# A minibinder for a putative PIN domain protein from Nostocales

Target sequence: MRIFIDTNIVLDFLLERQPFVEDAVRLFAKIDAGEIIGFIAATTITNIYYIIRKAAGIKVAQDAISQIITDLHICTVDRNILETAVALNFQDFEDAV

Starting minibinder: SLLFLLIIKLRIFLAAVEKEMEENEDASEDAKERLKDIEEELKAVLKMAERLEEELKRNGGDIDPKTRRRTKATIEEIMSAISSIRRRLRS

All structures and effects on binding described here were computed, and none was measured.

## The opening of the first helix

In the first trial, predicted binding deteriorated sharply after binder leucine 2 was changed to arginine. The leucine had rested against the target's Phe13, Phe28, Ala29 and Asp32, whereas the variant could not be placed reliably. This largely nonpolar patch probably could not accommodate a charged side chain, and the starting design remained the running best.

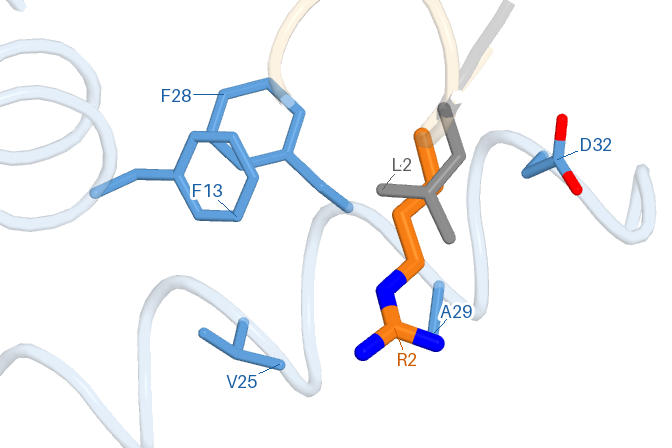
Leucine 2 to arginine near target Phe13, Phe28 and Asp32, with the old side chain gray, the new one orange and target residues blue. The close-ups each come from a single predicted structure, whose polar contacts are dashed; the description keeps to bonds found in a majority of the models.

Binder phenylalanine 4 to glutamate could be regarded as an upgrade to predicted binding. The ring had lain against target Asp63 and Gln67, and the glutamate hydrogen-bonded to Gln67, suggesting that this polar spot suited an aromatic group poorly. Binder Arg86 also gained salt bridges to target Glu16 and Glu22. The variant became the running best.

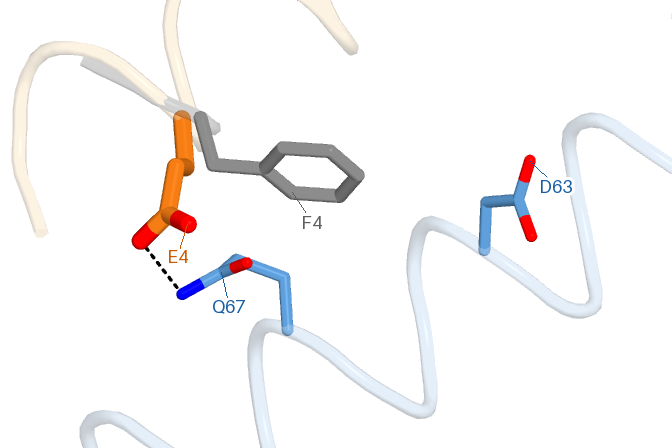
Phenylalanine 4 to glutamate beside target Asp63 and Gln67.

## The middle of the first helix and its surroundings

With isoleucine 8 to tyrosine and arginine 90 to tyrosine in place, the binder was predicted to bind far worse. Ile8 had nestled against target Leu14, Asp63 and Ala64, while Arg90, on the third helix, only grazed target Gln18. No dependable complex emerged. Crowding at position 8 was a plausible cause, but the trial did not separate the swaps, and both were dropped.

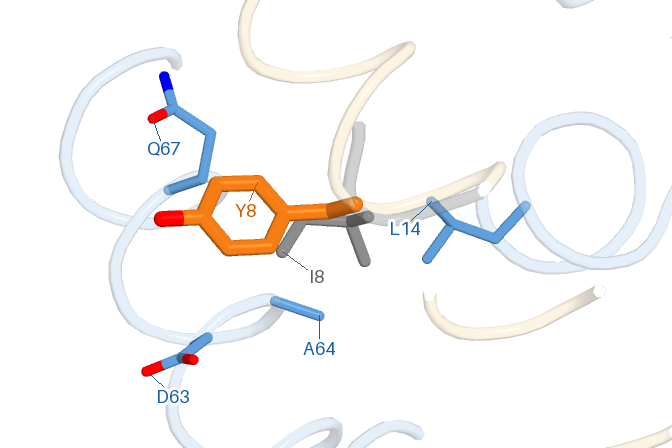
Isoleucine 8 to tyrosine among target Leu14, Asp63, Ala64 and Gln67.

For binder aspartate 26 to glycine with isoleucine 38 to valine, modelled binding held steady. These positions, in a loop and the second helix, had no lasting contact with the target before or after. Binder Arg86 lost its salt bridges at no evident cost. Neither swap was kept.

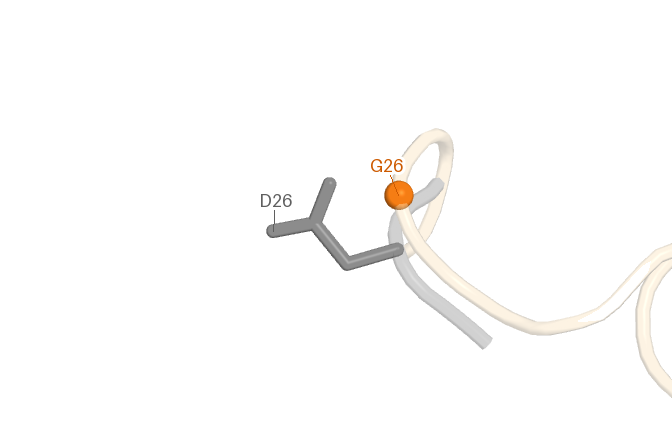
Aspartate 26 to glycine, with no target residue close enough to draw.

## The edges of the interface

Binder serine 1 to aspartate was unfavorable for predicted binding. Both residues made a backbone hydrogen bond to target Asp71, so no lost contact explained the decline. Placing a negative charge near that carboxylate may have been responsible. The serine stayed.

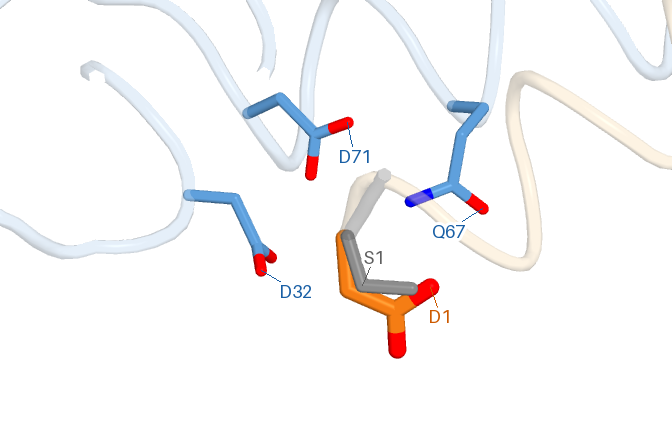
Serine 1 to aspartate near target Asp32, Gln67 and Asp71.

The computed outcome for binder arginine 86 to tyrosine, compared with the running best, was a wash. The tyrosine still leaned on target Glu16 but gave up the contact with Gln18 and the salt bridges to Glu16 and Glu22. Those ion pairs apparently added little, as is common where water competes for charges. The swap was set aside.

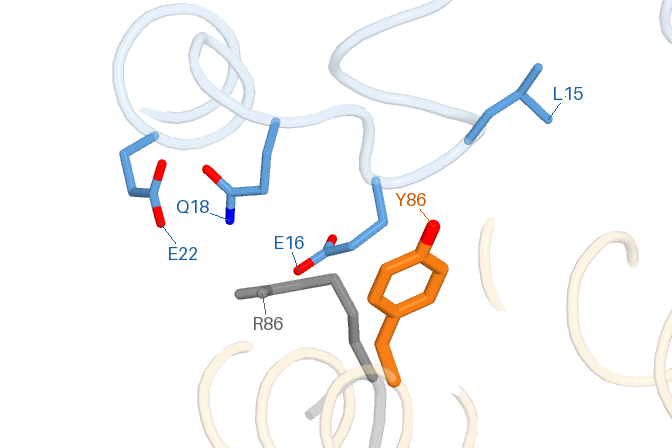
Arginine 86 to tyrosine near target Glu16, Gln18 and Glu22.

## The central face of the first helix

Predicted binding after binder leucine 5 to isoleucine and isoleucine 8 to leucine deteriorated greatly. Leu5 had fitted against target Phe13, Phe28 and Gln67, and Ile8 against Leu14, Asp63 and Ala64, but the variant found no convincing placement. Because these swaps only moved a branch point, shape seemed to matter at one or both sites. Both were discarded.

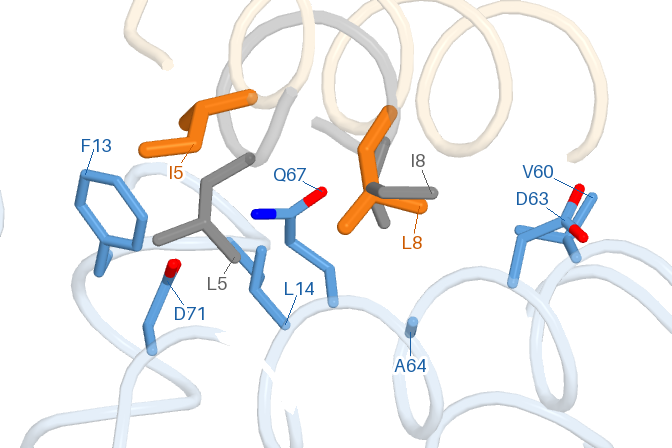
Leucine 5 to isoleucine and isoleucine 8 to leucine near target Phe13, Leu14, Ala64 and Gln67.

Binder isoleucine 12 to aspartate amounted to a severe downgrade to expected binding. The isoleucine had sat among target Leu14, Ile52 and Ala56, and with aspartate the binding arrangement became uncertain. Stripping water from a carboxylate in such hydrophobic surroundings was probably too costly, and Ile12 was retained.

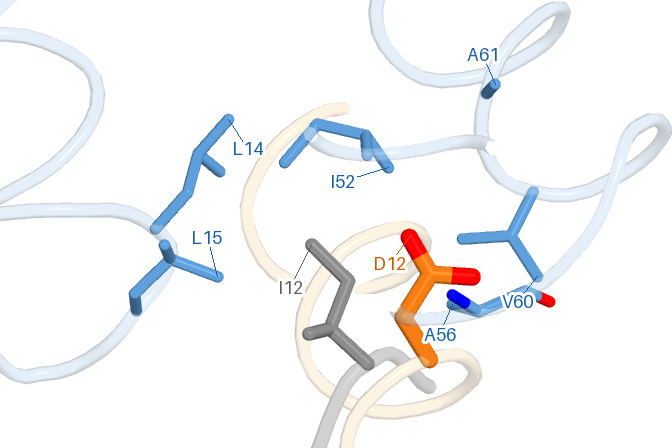
Isoleucine 12 to aspartate, overlaid on the earlier design's pose, near target Leu14, Ile52 and Ala56.

Carrying leucine 6 to methionine and lysine 9 to tyrosine, the binder was expected to bind much worse, and no trustworthy complex was obtained. Leu6 had touched target Phe13. Lys9 had lain along target Phe13 and Leu14, hydrogen-bonded to the Phe13 backbone and formed a salt bridge with Glu16. Losing that amine was the likelier cause, though it was not tested alone. Neither swap went forward.

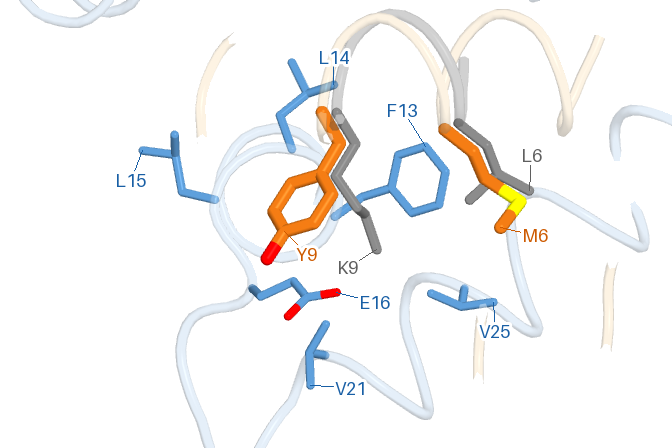
Leucine 6 to methionine and lysine 9 to tyrosine near target Phe13, Leu14 and Glu16.

For binder isoleucine 8 to lysine, predicted binding was far lower. The packing against target Leu14, Asp63 and Ala64 gave way to an unreliable placement. Although Asp63 offered an opposite charge, the site seemed to need a compact nonpolar group, and the swap was rejected.

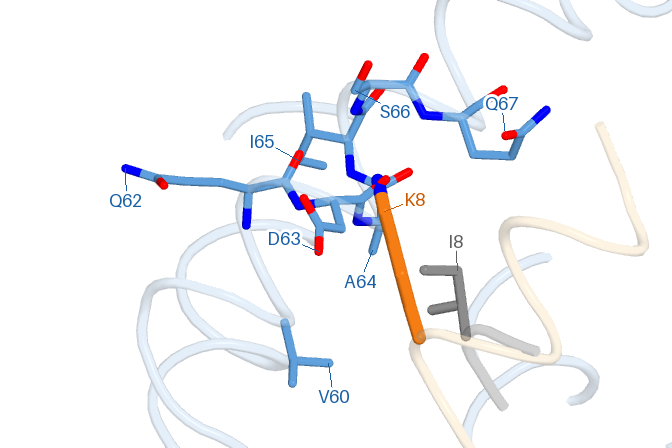
Isoleucine 8 to lysine, overlaid on the earlier design's pose, near target Asp63, Ala64 and Gln67.

Binder glutamate 4 to glutamine, together with leucine 6 to isoleucine, was neutral for modelled binding. Glutamine preserved the hydrogen bond to target Gln67, which suggested that the charge was dispensable, while Ile6 merely brushed target Phe13. Binder Met79 came to touch target Val25, and binder Arg86 again lost its salt bridges. The running best stood.

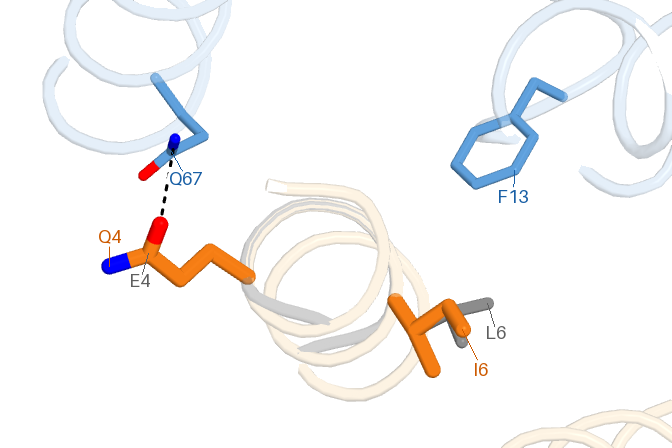
Glutamate 4 to glutamine and leucine 6 to isoleucine beside target Gln67 and Phe13.

Against the running best, the predicted outcome for binder isoleucine 8 to lysine with isoleucine 82 to tyrosine was a heavy loss. Ile82, on the third helix, had scarcely reached target Glu16, and the variant had no well-defined position on the target. Lys8 alone had been enough for such a result, so little was learned about the tyrosine. Both were dropped.

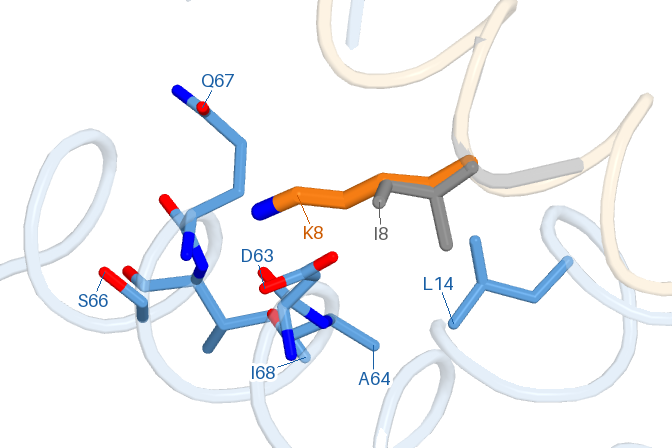
Isoleucine 8 to lysine, overlaid on the earlier design's pose, near target Leu14, Asp63 and Ala64.

## The far end of the first helix and the third helix

Modelled binding after binder alanine 16 to isoleucine improved. The alanine had made no persistent contact, whereas the larger side chain reached target Ala55, probably extending the hydrophobic interface. The binder's Phe13 also settled against target Leu15 and Glu16, although binder Ile8 lost touch with target Leu14. This variant became the running best.

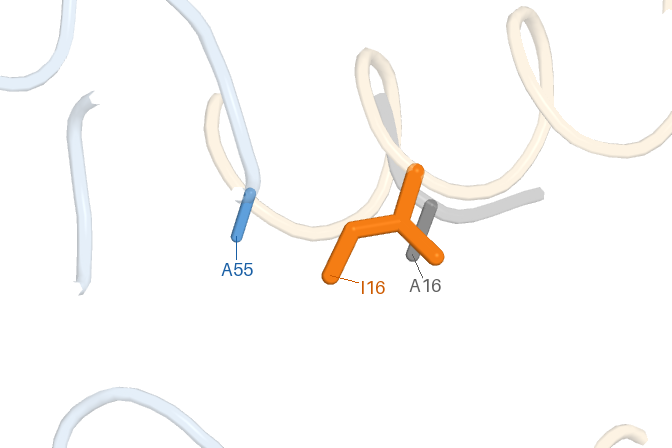
Alanine 16 to isoleucine beside target Ala55.

Binder alanine 15 to asparagine with arginine 86 to methionine counted as an upgrade to predicted binding. Asn15 kept the alanine's contact with target Ala56 and added a hydrogen bond to its backbone. Met86 still touched target Glu16, without the salt bridge or the Gln18 contact. The new hydrogen bond may have helped, but neither swap was isolated, and both entered the running best.

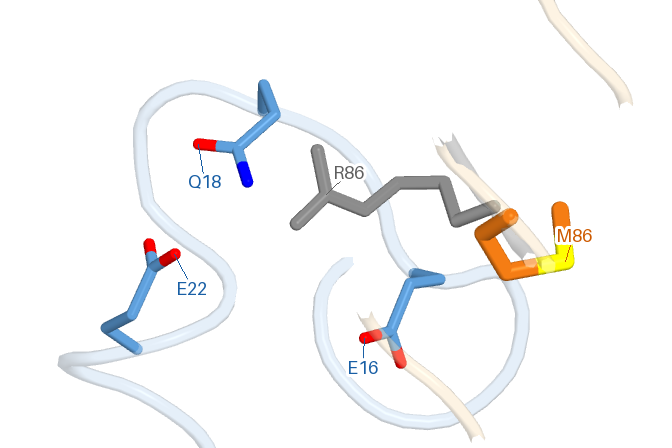
Arginine 86 to methionine near target Glu16, Gln18 and Glu22.

## Along the first helix from its tip

With serine 1 changed to tyrosine, the binder was predicted to bind far worse. In place of the backbone hydrogen bond to target Asp71, the tyrosine spread over target Ile31, Asp32, Ile68, Thr70 and Asp71 and hydrogen-bonded to Asp32 and Ile68. Binder Asn15 and Arg90, however, lost their hydrogen bonds to the target backbone at Ala56 and Leu15. The bulky ring may have shifted the binder, and it was not kept.

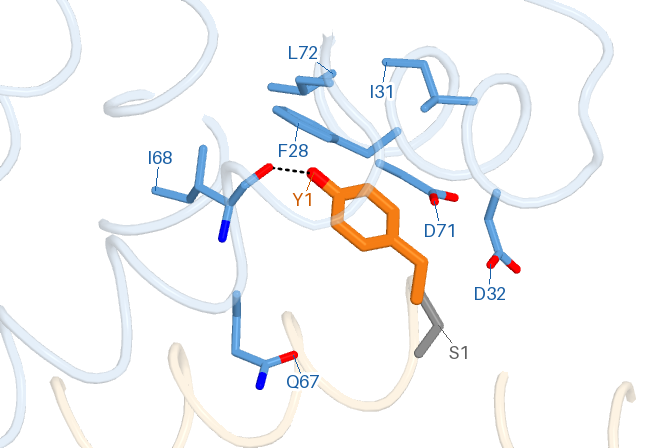
Serine 1 to tyrosine near target Ile31, Asp32, Ile68 and Asp71.

For binder glutamate 4 to glycine, expected binding was steady. The hydrogen bond to target Gln67 disappeared, but so did a like charge near target Asp71, and binder Arg11 gained a salt bridge to target Asp63. The earlier gain at position 4 may therefore have owed more to removing phenylalanine than to adding glutamate. Glu4 nevertheless stayed.

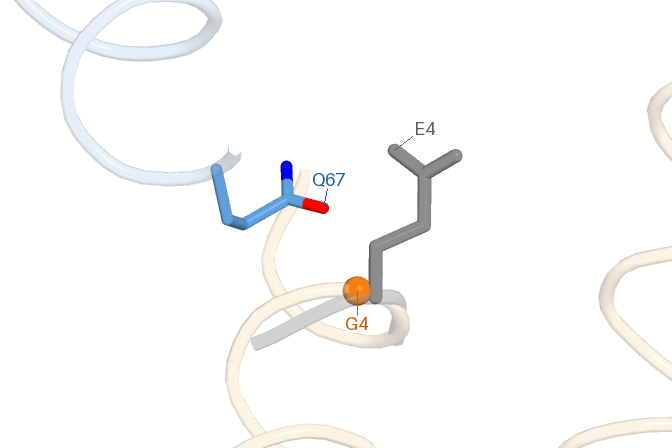
Glutamate 4 to glycine beside target Gln67.

Binder isoleucine 8 to valine was neutral for predicted binding. Isoleucine had by then been touching target Ala64 and Gln67, while valine touched Asp63 and Ala64. Alone among the replacements tried here, valine shared isoleucine's branching at the beta carbon, which may explain why it was tolerated. The running best was unchanged.

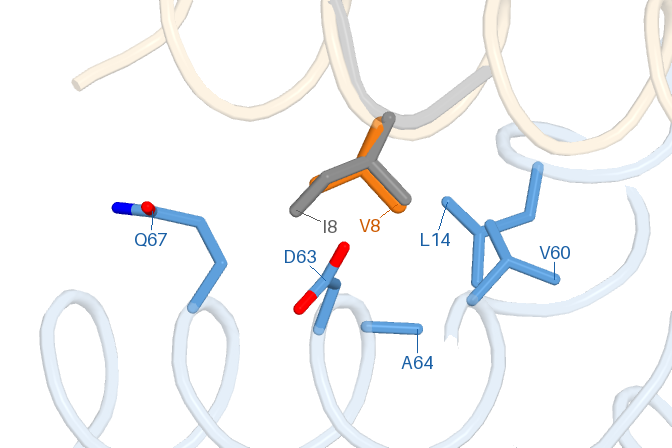
Isoleucine 8 to valine near target Asp63, Ala64 and Gln67.

The computed outcome for binder serine 1 to arginine with asparagine 15 to isoleucine was a large loss relative to the running best. Arg1 kept the backbone hydrogen bond to target Asp71. Ile15 touched target Ala56 and Val60 but lacked the asparagine's hydrogen bond, and binder Ile16 and Arg90 lost their links to target Ala55 and Leu15. Either swap could have been responsible, and neither was adopted.

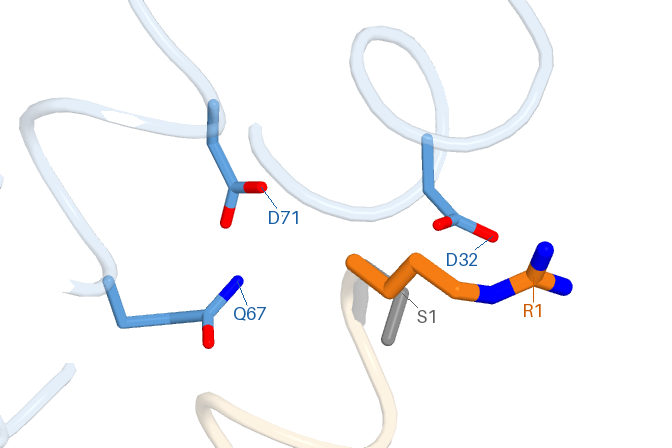
Serine 1 to arginine near target Asp32, Gln67 and Asp71.

## The interface as a whole

The best design overall carried phenylalanine 4 to glutamate, alanine 15 to asparagine, alanine 16 to isoleucine and arginine 86 to methionine. It was predicted to bind far better than the starting design, with a confidently modelled interface.

Final minibinder: SLLELLIIKLRIFLNIVEKEMEENEDASEDAKERLKDIEEELKAVLKMAERLEEELKRNGGDIDPKTRRRTKATIEEIMSAISSIMRRLRS

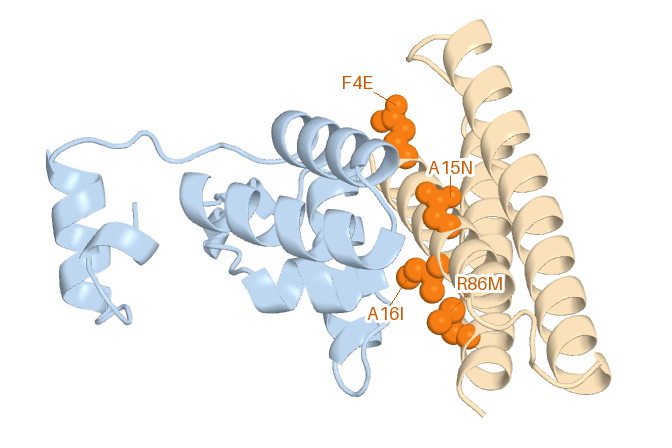
The final complex, with the target pale blue, the binder pale orange and side chains that differ from the start as orange spheres.

The predictions favored a first helix with a closely fitted nonpolar face: binder Leu2 and Leu5 against target Phe13 and Phe28, isoleucine or valine at position 8 against target Ala64, Ile12 among target Leu14, Ile52 and Ala56, and Ile16 reaching target Ala55. Around this face they favored a small, uncharged Ser1 and a polar or minimal residue at position 4. Binder Lys9, paired with target Glu16, and binder Asn15, bonded to the backbone of target Ala56, also appeared worth keeping, though both were changed only alongside other swaps. Position 86 did not need a charge.

The changes to avoid, according to the predictions, were arginine at binder position 2, lysine at 8, aspartate at 12, a return to phenylalanine at 4, and acidic or bulky residues at position 1.